The target was a Mor transcription activator domain-containing protein from Comamonadaceae, and the sequence used may represent a single domain of it.

Target sequence: MVTPTHSKAATPAAHAGSENDIIEDMLSLVLAMAPGFTAELAKQADKQIRAKWAGDRPYIARRSGEGSSERNAQIKADYLRGERIALLERRYKVSRSRLWQIIKS

Starting sequence of the 82-residue minibinder: SREEARRIYLEDLRILRMLMRSLLRQARAETSRRRRRRIREMFYVLRDVYFIMLKELRKVGEEEAEEAFLELAEIEEEMEAA

Co-folded model of the target and the binder:
Amino acid sequence: MVTPTHSKAATPAAHAGSENDIIEDMLSLVLAMAPGFTAELAKQADKQIRAKWAGDRPYIARRSGEGSSERNAQIKADYLRGERIALLERRYKVSRSRLWQIIKS
Amino acid sequence: SREEARRIYLEDLRILRMLMRSLLRQARAETSRRRRRRIREMFYVLRDVYFIMLKELRKVGEEEAEEAFLELAEIEEEMEAA
Repeated sequence: MVTPTHSKAATPAAHAGSENDIIEDMLSLVLAMAPGFTAELAKQADKQIRAKWAGDRPYIARRSGEGSSERNAQIKADYLRGERIALLERRYKVSRSRLWQIIKS
Repeated sequence: SREEARRIYLEDLRILRMLMRSLLRQARAETSRRRRRRIREMFYVLRDVYFIMLKELRKVGEEEAEEAFLELAEIEEEMEAA
């Protein structure tokens, strides 16, 4: 038996000209496409992303990382936590090229 | 099961990388400054979701999570250069 429930997974065209809420749009897209991205994770993502994008990023003074190895480990940890590369440049005073080398090692 | 969860999260991250690479291609091709900015915003929302899902994957597959982390870094480096 063929059940023609007409449900289309929308293949997104870029919404570059849209004025809709970009976070809502992208989370709806991921919910539709990624089976492990549950409604609960989407709710958490919505909250975390809006908080991150709405607030000033606090400056966090770094006192650790006395050796190159410790600094590099901290850079990787910061990136894994979602920090942007431009912030890492300022925080650690390391070139962008070198940052990518450290992150990828 | 642990193995099922790992498999699902890996597929989710693959889907996210596919969407992010599509946005990268669109950003490279876009001539409108306003539309390019919007495309980059979309990309960075998906990046934030990627890190959330990466945390979930790490609970059930540390090696796979490290690989997925490196794949994201490659894609973001390209977007930052775009």

The site had two main parts. One was a largely hydrophobic stretch from target I22 to W53, with helices flanking a loop at A34 to F37. The other included target Y79 to I85 and helical residues R96, W100, I103 and K104. Binder helix 1 lay against the first part, helix 3 lay against the second, and helix 2 reached both. All structures and binding outcomes described here were computed, not measured. Each variant was made from, and compared with, the best design up to that point, called the parent sequence.

The variant with I to L at position 39 behaved in the predictions as a binder equivalent to the parent sequence. Both side chains rested against target A16 from helix 2, as might be expected of hydrophobic residues of the same size. Binder R38 gained a salt bridge to target D25 without evident benefit, and the edit was not kept.

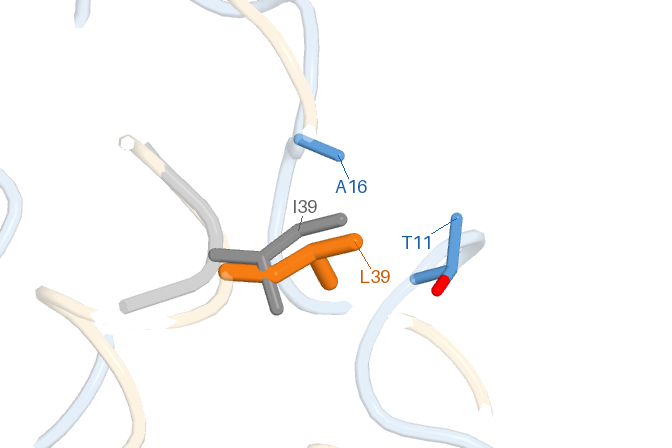
I to L at position 39 near target T11 and A16, with the old side chain in gray, the new one in orange and target residues in blue. Here and below, any dashes link polar atoms that lie close in one sampled model; only those that persist from model to model count as bonds in the text.

The variant combining I to T at position 15, M to K at position 42 and A to V at position 73 was predicted to bind more tightly than the parent sequence. Binder T15 stayed on target M33, while K42 kept target I22 and M26 but lost H15. On helix 3, where alanine had met only target Y79, valine also reached W100, I103 and K104. Elsewhere, binder Y9 and M53 gained contact with target G36, and binder D12 lost its hydrogen bond to the target F37 backbone. Fuller packing may have helped, but no edit could be credited alone. All three were carried forward.

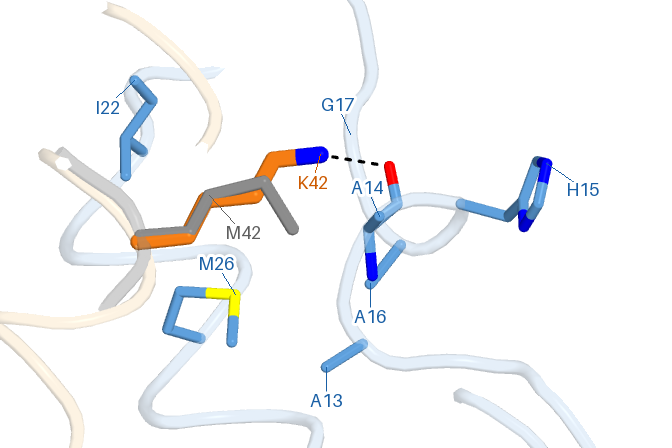
M to K at position 42, with target H15, I22 and M26.

When the binder took on V to Q at position 45, the predicted result was a loss of binding. Valine on helix 2 had sat among target I23, M26, I49 and W53, whereas glutamine retained only M26 and I49. A longer, polar side chain probably suited this hydrophobic pocket poorly. The edit was discarded.

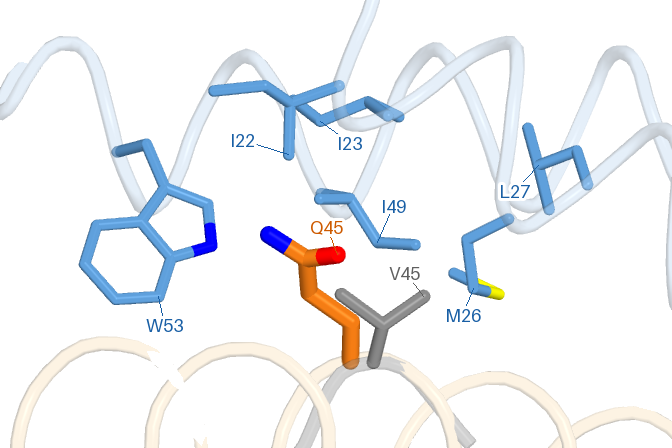
V to Q at position 45, with target I23, M26, I49 and W53.

The variant with L to D at position 16, M to E at position 53 and L to M at position 72, set against the parent sequence, was a far weaker predicted binder. Binder L16 had covered target V30, and M53 had lain against target G36 and F37. Neither acidic replacement held a steady contact. Although M72 settled against target Y79, the pose shifted and binder D12 lost its hold on the target loop. Placing charges against a nonpolar surface was a plausible cause, though the edits were not separated. None was kept.

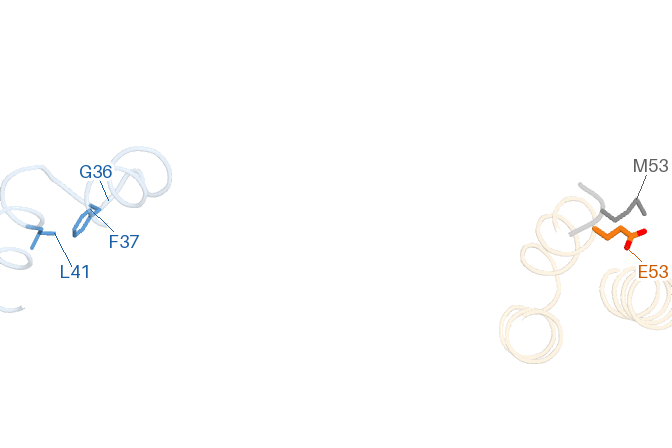
M to E at position 53, with target G36, F37 and L41.

Swapping in L to R at position 23 left an equally good binder in the predictions. This helix 1 residue only grazed target M26 as leucine, and M26 and L29 as arginine. At the rim of the interface, the charge could presumably remain in solvent. The parent sequence was retained.

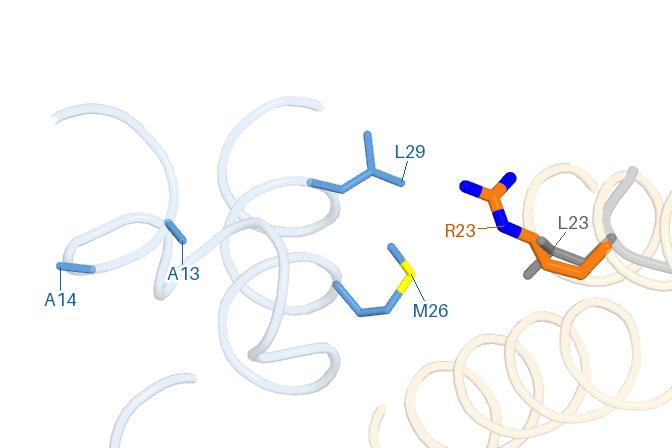
L to R at position 23, with target M26 and L29.

The variant with R to F at position 47 behaved as an improved binder in the modelling. Arginine on helix 2 had formed hydrogen bonds to the backbone of target G82 and E83, but it also lay near the like charge of target K52. Phenylalanine gave up those bonds and rested against target Y79, while binder E76 gained packing and a backbone hydrogen bond with target I85. Relief of repulsion and the new aromatic contact may both have contributed. The edit joined the parent sequence.

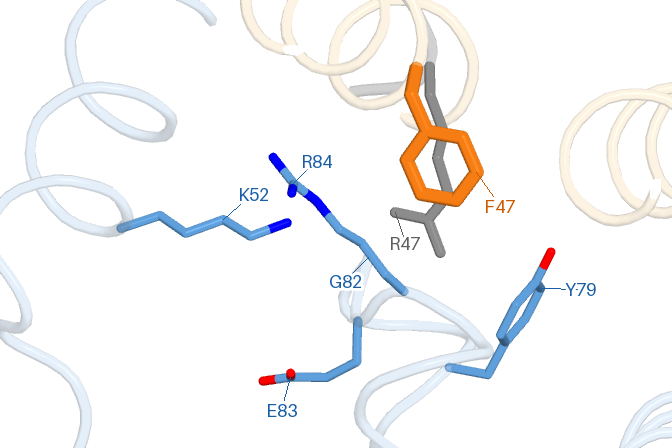
R to F at position 47, with target K52, Y79, G82 and E83.

The variant with D to F at position 48 was expected to bind about as well as the parent sequence. Aspartate on helix 2 had contacted target I49 and formed a salt bridge with target K52. Phenylalanine touched both and added Q48, so extra packing may have offset the lost charge pair. The edit was not adopted.

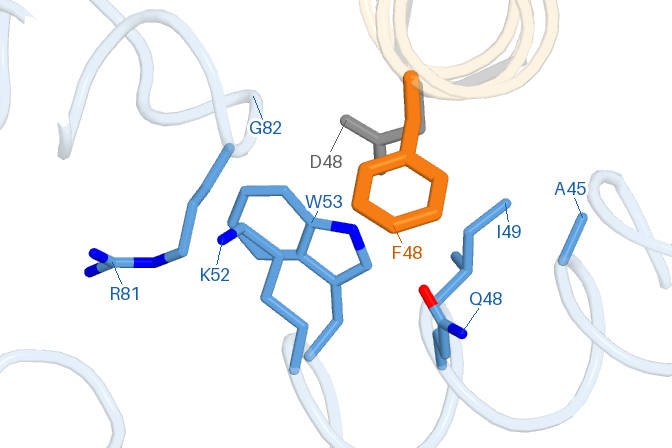
D to F at position 48, with target Q48, I49 and K52.

When the binder took on D to F at position 48, I to M at position 52 and E to K at position 56, predicted binding was essentially unchanged. Binder F48 again traded the salt bridge for broader packing, this time including target A45. Binder M52 kept target A45 and added L41, and position 56 touched target L41 with either charge. The wider contact brought no clear advantage, and the parent sequence stood.

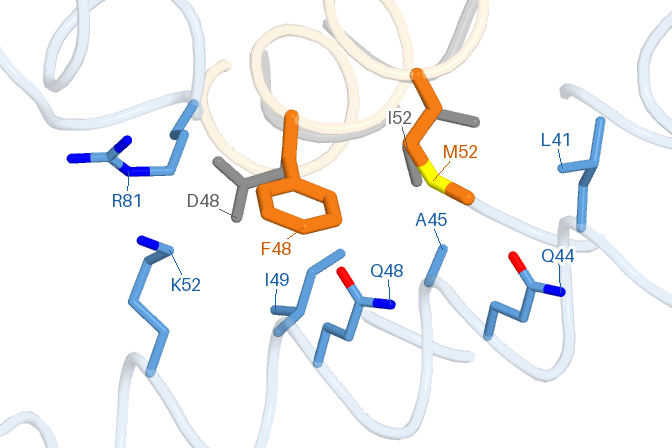
D to F at position 48 and I to M at position 52, with target L41, A45, Q48, I49 and K52.

The variant with D to Y at position 12, compared with the parent sequence, was predicted to be a much weaker binder. Aspartate on helix 1 had lain against target A34 and hydrogen bonded to the backbone of G36. With tyrosine, the binder could not be placed reliably, so its new contacts were unknown. A small carboxylate suits an exposed backbone amide, and a bulky ring probably could not reproduce that fit. The edit was dropped.

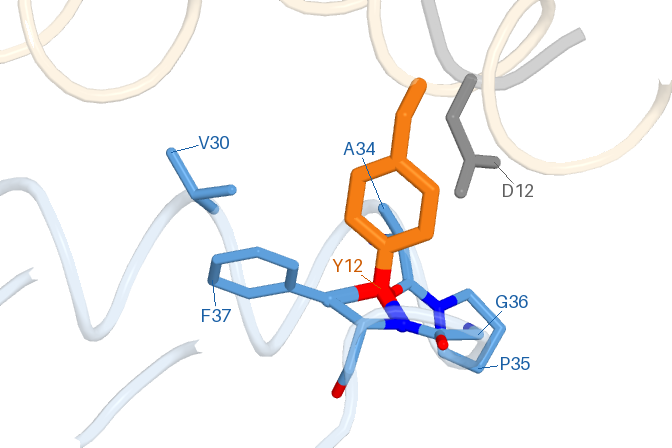
D to Y at position 12, with target A34, P35, G36 and F37.

Swapping in D to F at position 12, Y to D at position 44 and F to L at position 51 left a far weaker predicted binder. In the parent sequence, D12 held the target loop, Y44 lay against target R84, and F51 covered target Y79, L80 and G82. The variant gave no trustworthy arrangement. Another ring at position 12 was a likely contributor, given the tyrosine result, but the other edits may also have mattered. None was retained.

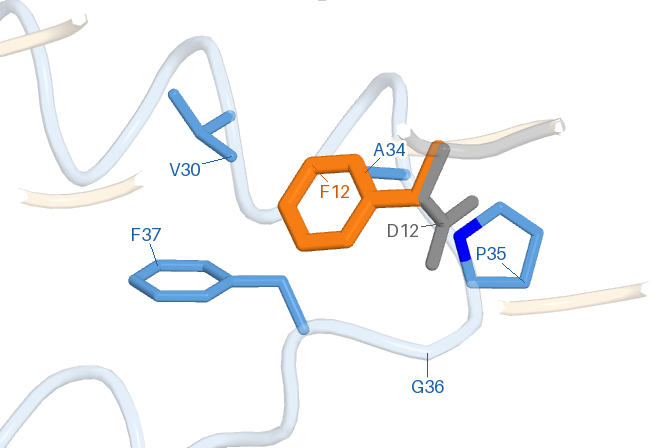
D to F at position 12, with the variant laid onto the parent sequence's pose beside target A34, G36 and F37.

The variant with F to Q at position 51 behaved, as computed, much like the parent sequence. Ring contacts from helix 2 to target Y79, L80 and G82 gave way to a hydrogen bond with the Y79 backbone. Aromatic packing therefore seemed dispensable here. The edit was not carried forward.

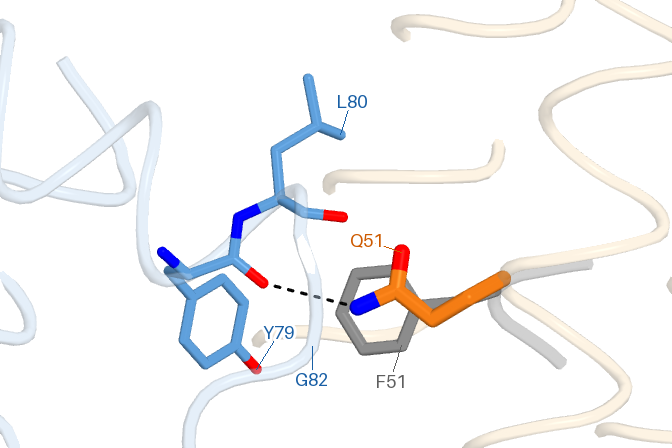
F to Q at position 51, with target Y79, L80 and G82.

The variant with Y to L at position 9, L to K at position 46 and E to D at position 80 was predicted to bind far less tightly than the parent sequence. The original residues had touched target G36, M26 and I85, respectively, and the edited binder had no dependable placement. Lysine facing the hydrophobic target M26 was one plausible problem, although its effect was not isolated. The edits were discarded.

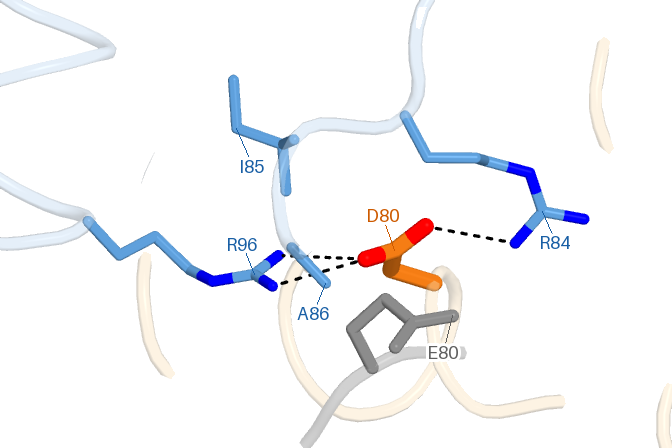
E to D at position 80, with target R84, I85 and R96.

When the binder took on R to A at position 40, the computed result was no real change in binding. Neither side chain made a lasting contact with the target from this helix 2 position, which probably explained the tolerance. The parent sequence kept its arginine.

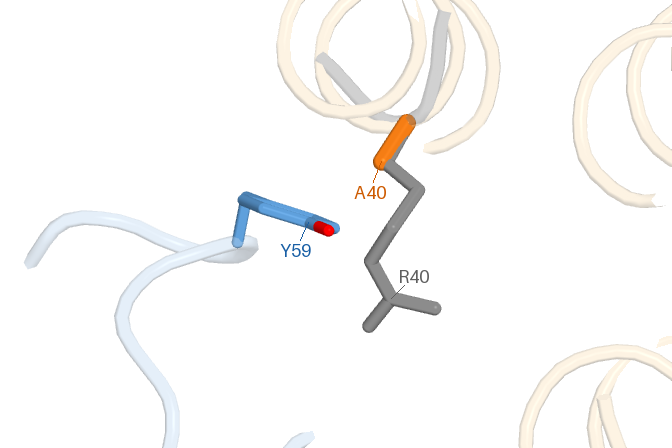
R to A at position 40, with the old binder laid onto the new pose and target Y59 shown.

The variant with V to S at position 45, F to Y at position 51 and F to L at position 69, set against the parent sequence, was a much weaker binder in the predictions. Serine kept target M26 but lost I23 and W53. Binder Y51 preserved the old ring contacts and added a hydrogen bond to the target Y79 backbone, while L69 on helix 3 kept target Y79 and exchanged I103 for L80. The thinner packing at position 45 echoed the glutamine variant there, though the other edits could have shared the blame. None was kept.

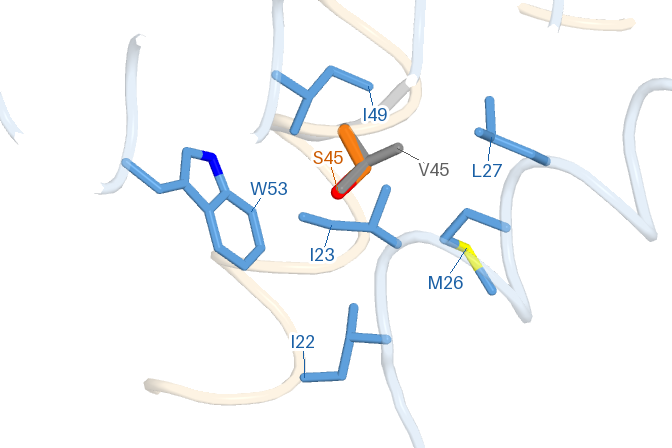
V to S at position 45, with target I23, M26 and W53.

Swapping in F to V at position 51 left predicted binding about equal to that of the parent sequence. Valine only brushed target L80, and binder E76 lost its contacts with target I85, while some packing appeared elsewhere, including binder V45 against target I49. As with glutamine, the large ring seemed unnecessary. The parent sequence was unchanged.

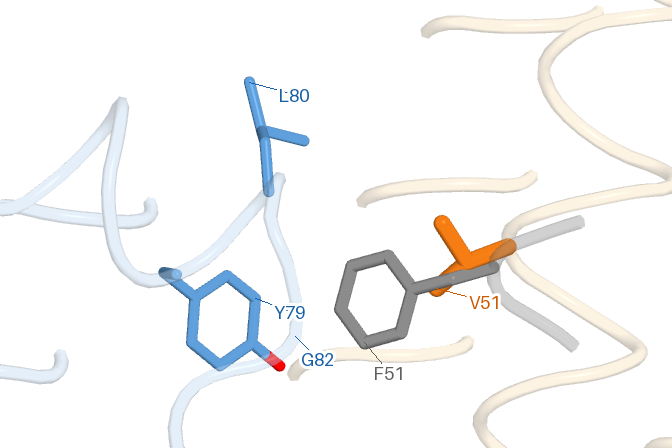
F to V at position 51, with target Y79, L80 and G82.

The variant with V to I at position 73 behaved as an equivalent binder in the modelling. Valine had reached target Y79, W100 and K104, whereas isoleucine met only W100. This suggested that the breadth of contact at this position mattered little. The edit was not taken up.

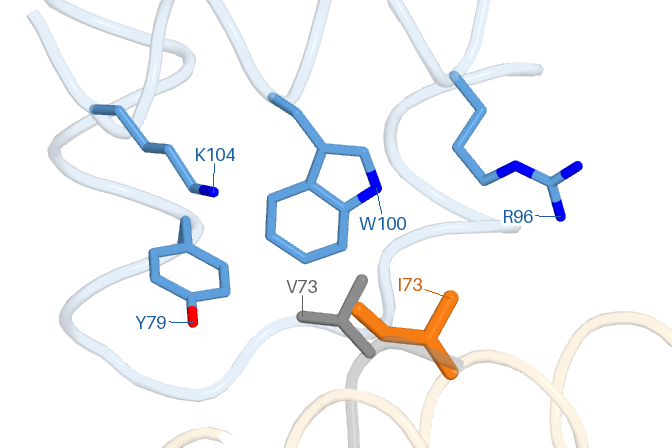
V to I at position 73, with target Y79, W100 and K104.

The variant with V to I at position 49, V to G at position 73 and E to V at position 77 was expected to bind as well as the parent sequence. On helix 2, isoleucine extended a contact with target F37 to M26, L27 and V30. On helix 3, G73 only skimmed target Y79 and W100, and V77 gave up target W100 for faint contact with I85 and R96. Gains on one helix may have balanced losses on the other, or each edit may have mattered little. The parent sequence stayed in place.

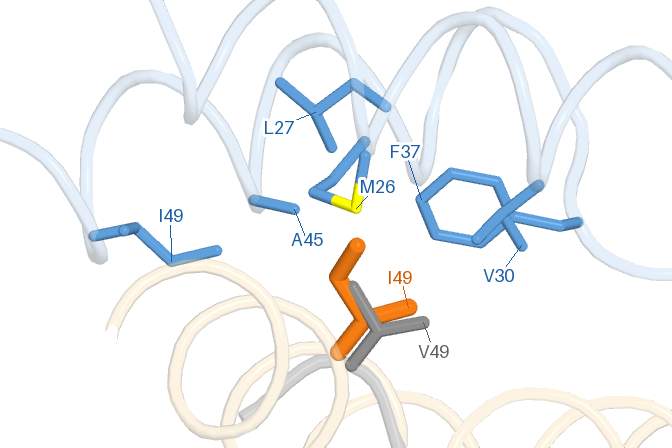
V to I at position 49, with target M26, L27, V30 and F37.

When the binder took on D to V at position 12, V to W at position 49 and I to L at position 52, the predicted result was a large loss of binding. The original residues had contacted target A34 and G36, F37, and A45, respectively, and no reliable complex emerged for the variant. Valine could not supply the side-chain hydrogen bond of binder D12, and tryptophan may have crowded the space beside target F37, but their effects were not separable. The edits were rejected.

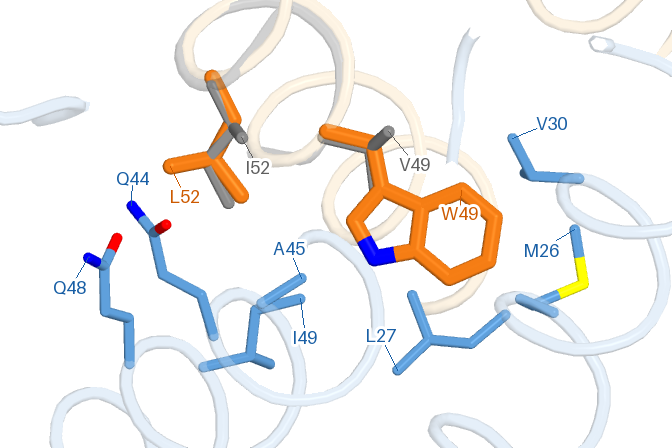
V to W at position 49 and I to L at position 52, with the variant laid onto the parent sequence's pose beside target M26, L27, V30 and A45.

The best design overall carried I to T at position 15, M to K at position 42, R to F at position 47 and A to V at position 73. It was predicted to bind far better than the starting design, and its interface was modelled with confidence.

Final sequence: SREEARRIYLEDLRTLRMLMRSLLRQARAETSRRRRRRIREKFYVLFDVYFIMLKELRKVGEEEAEEAFLELVEIEEEMEAA

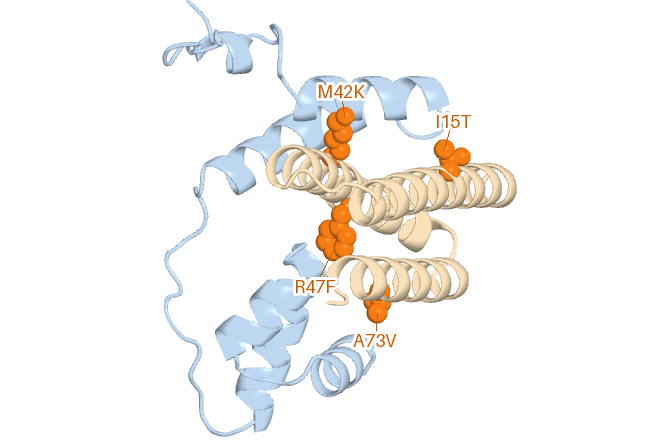
The whole final complex, with the target in pale blue, the binder in pale orange and side chains that differ from the start as orange spheres.

The predictions favored a binder that held the target's A34 to F37 loop and covered the neighboring helices with nonpolar side chains. Single edits gave the clearest support to aspartate at binder position 12, bonded to the target G36 backbone, a compact hydrophobic residue at 45, among target I23, M26 and W53, and phenylalanine at 47, against target Y79. Binder L16, L46 and M53 also appeared worth keeping hydrophobic, though that evidence came only from combined edits, as did the benefit of T15, K42 and V73. Binder positions 23, 39, 40, 48, 51 and 73 tolerated the single replacements tried.

The predictions argued against a bulky ring at binder position 12, a polar side chain at 45, and arginine at 47 near target K52. Less certainly, they also disfavored charges at binder positions 16, 46 and 53, and a side chain as large as tryptophan at 49.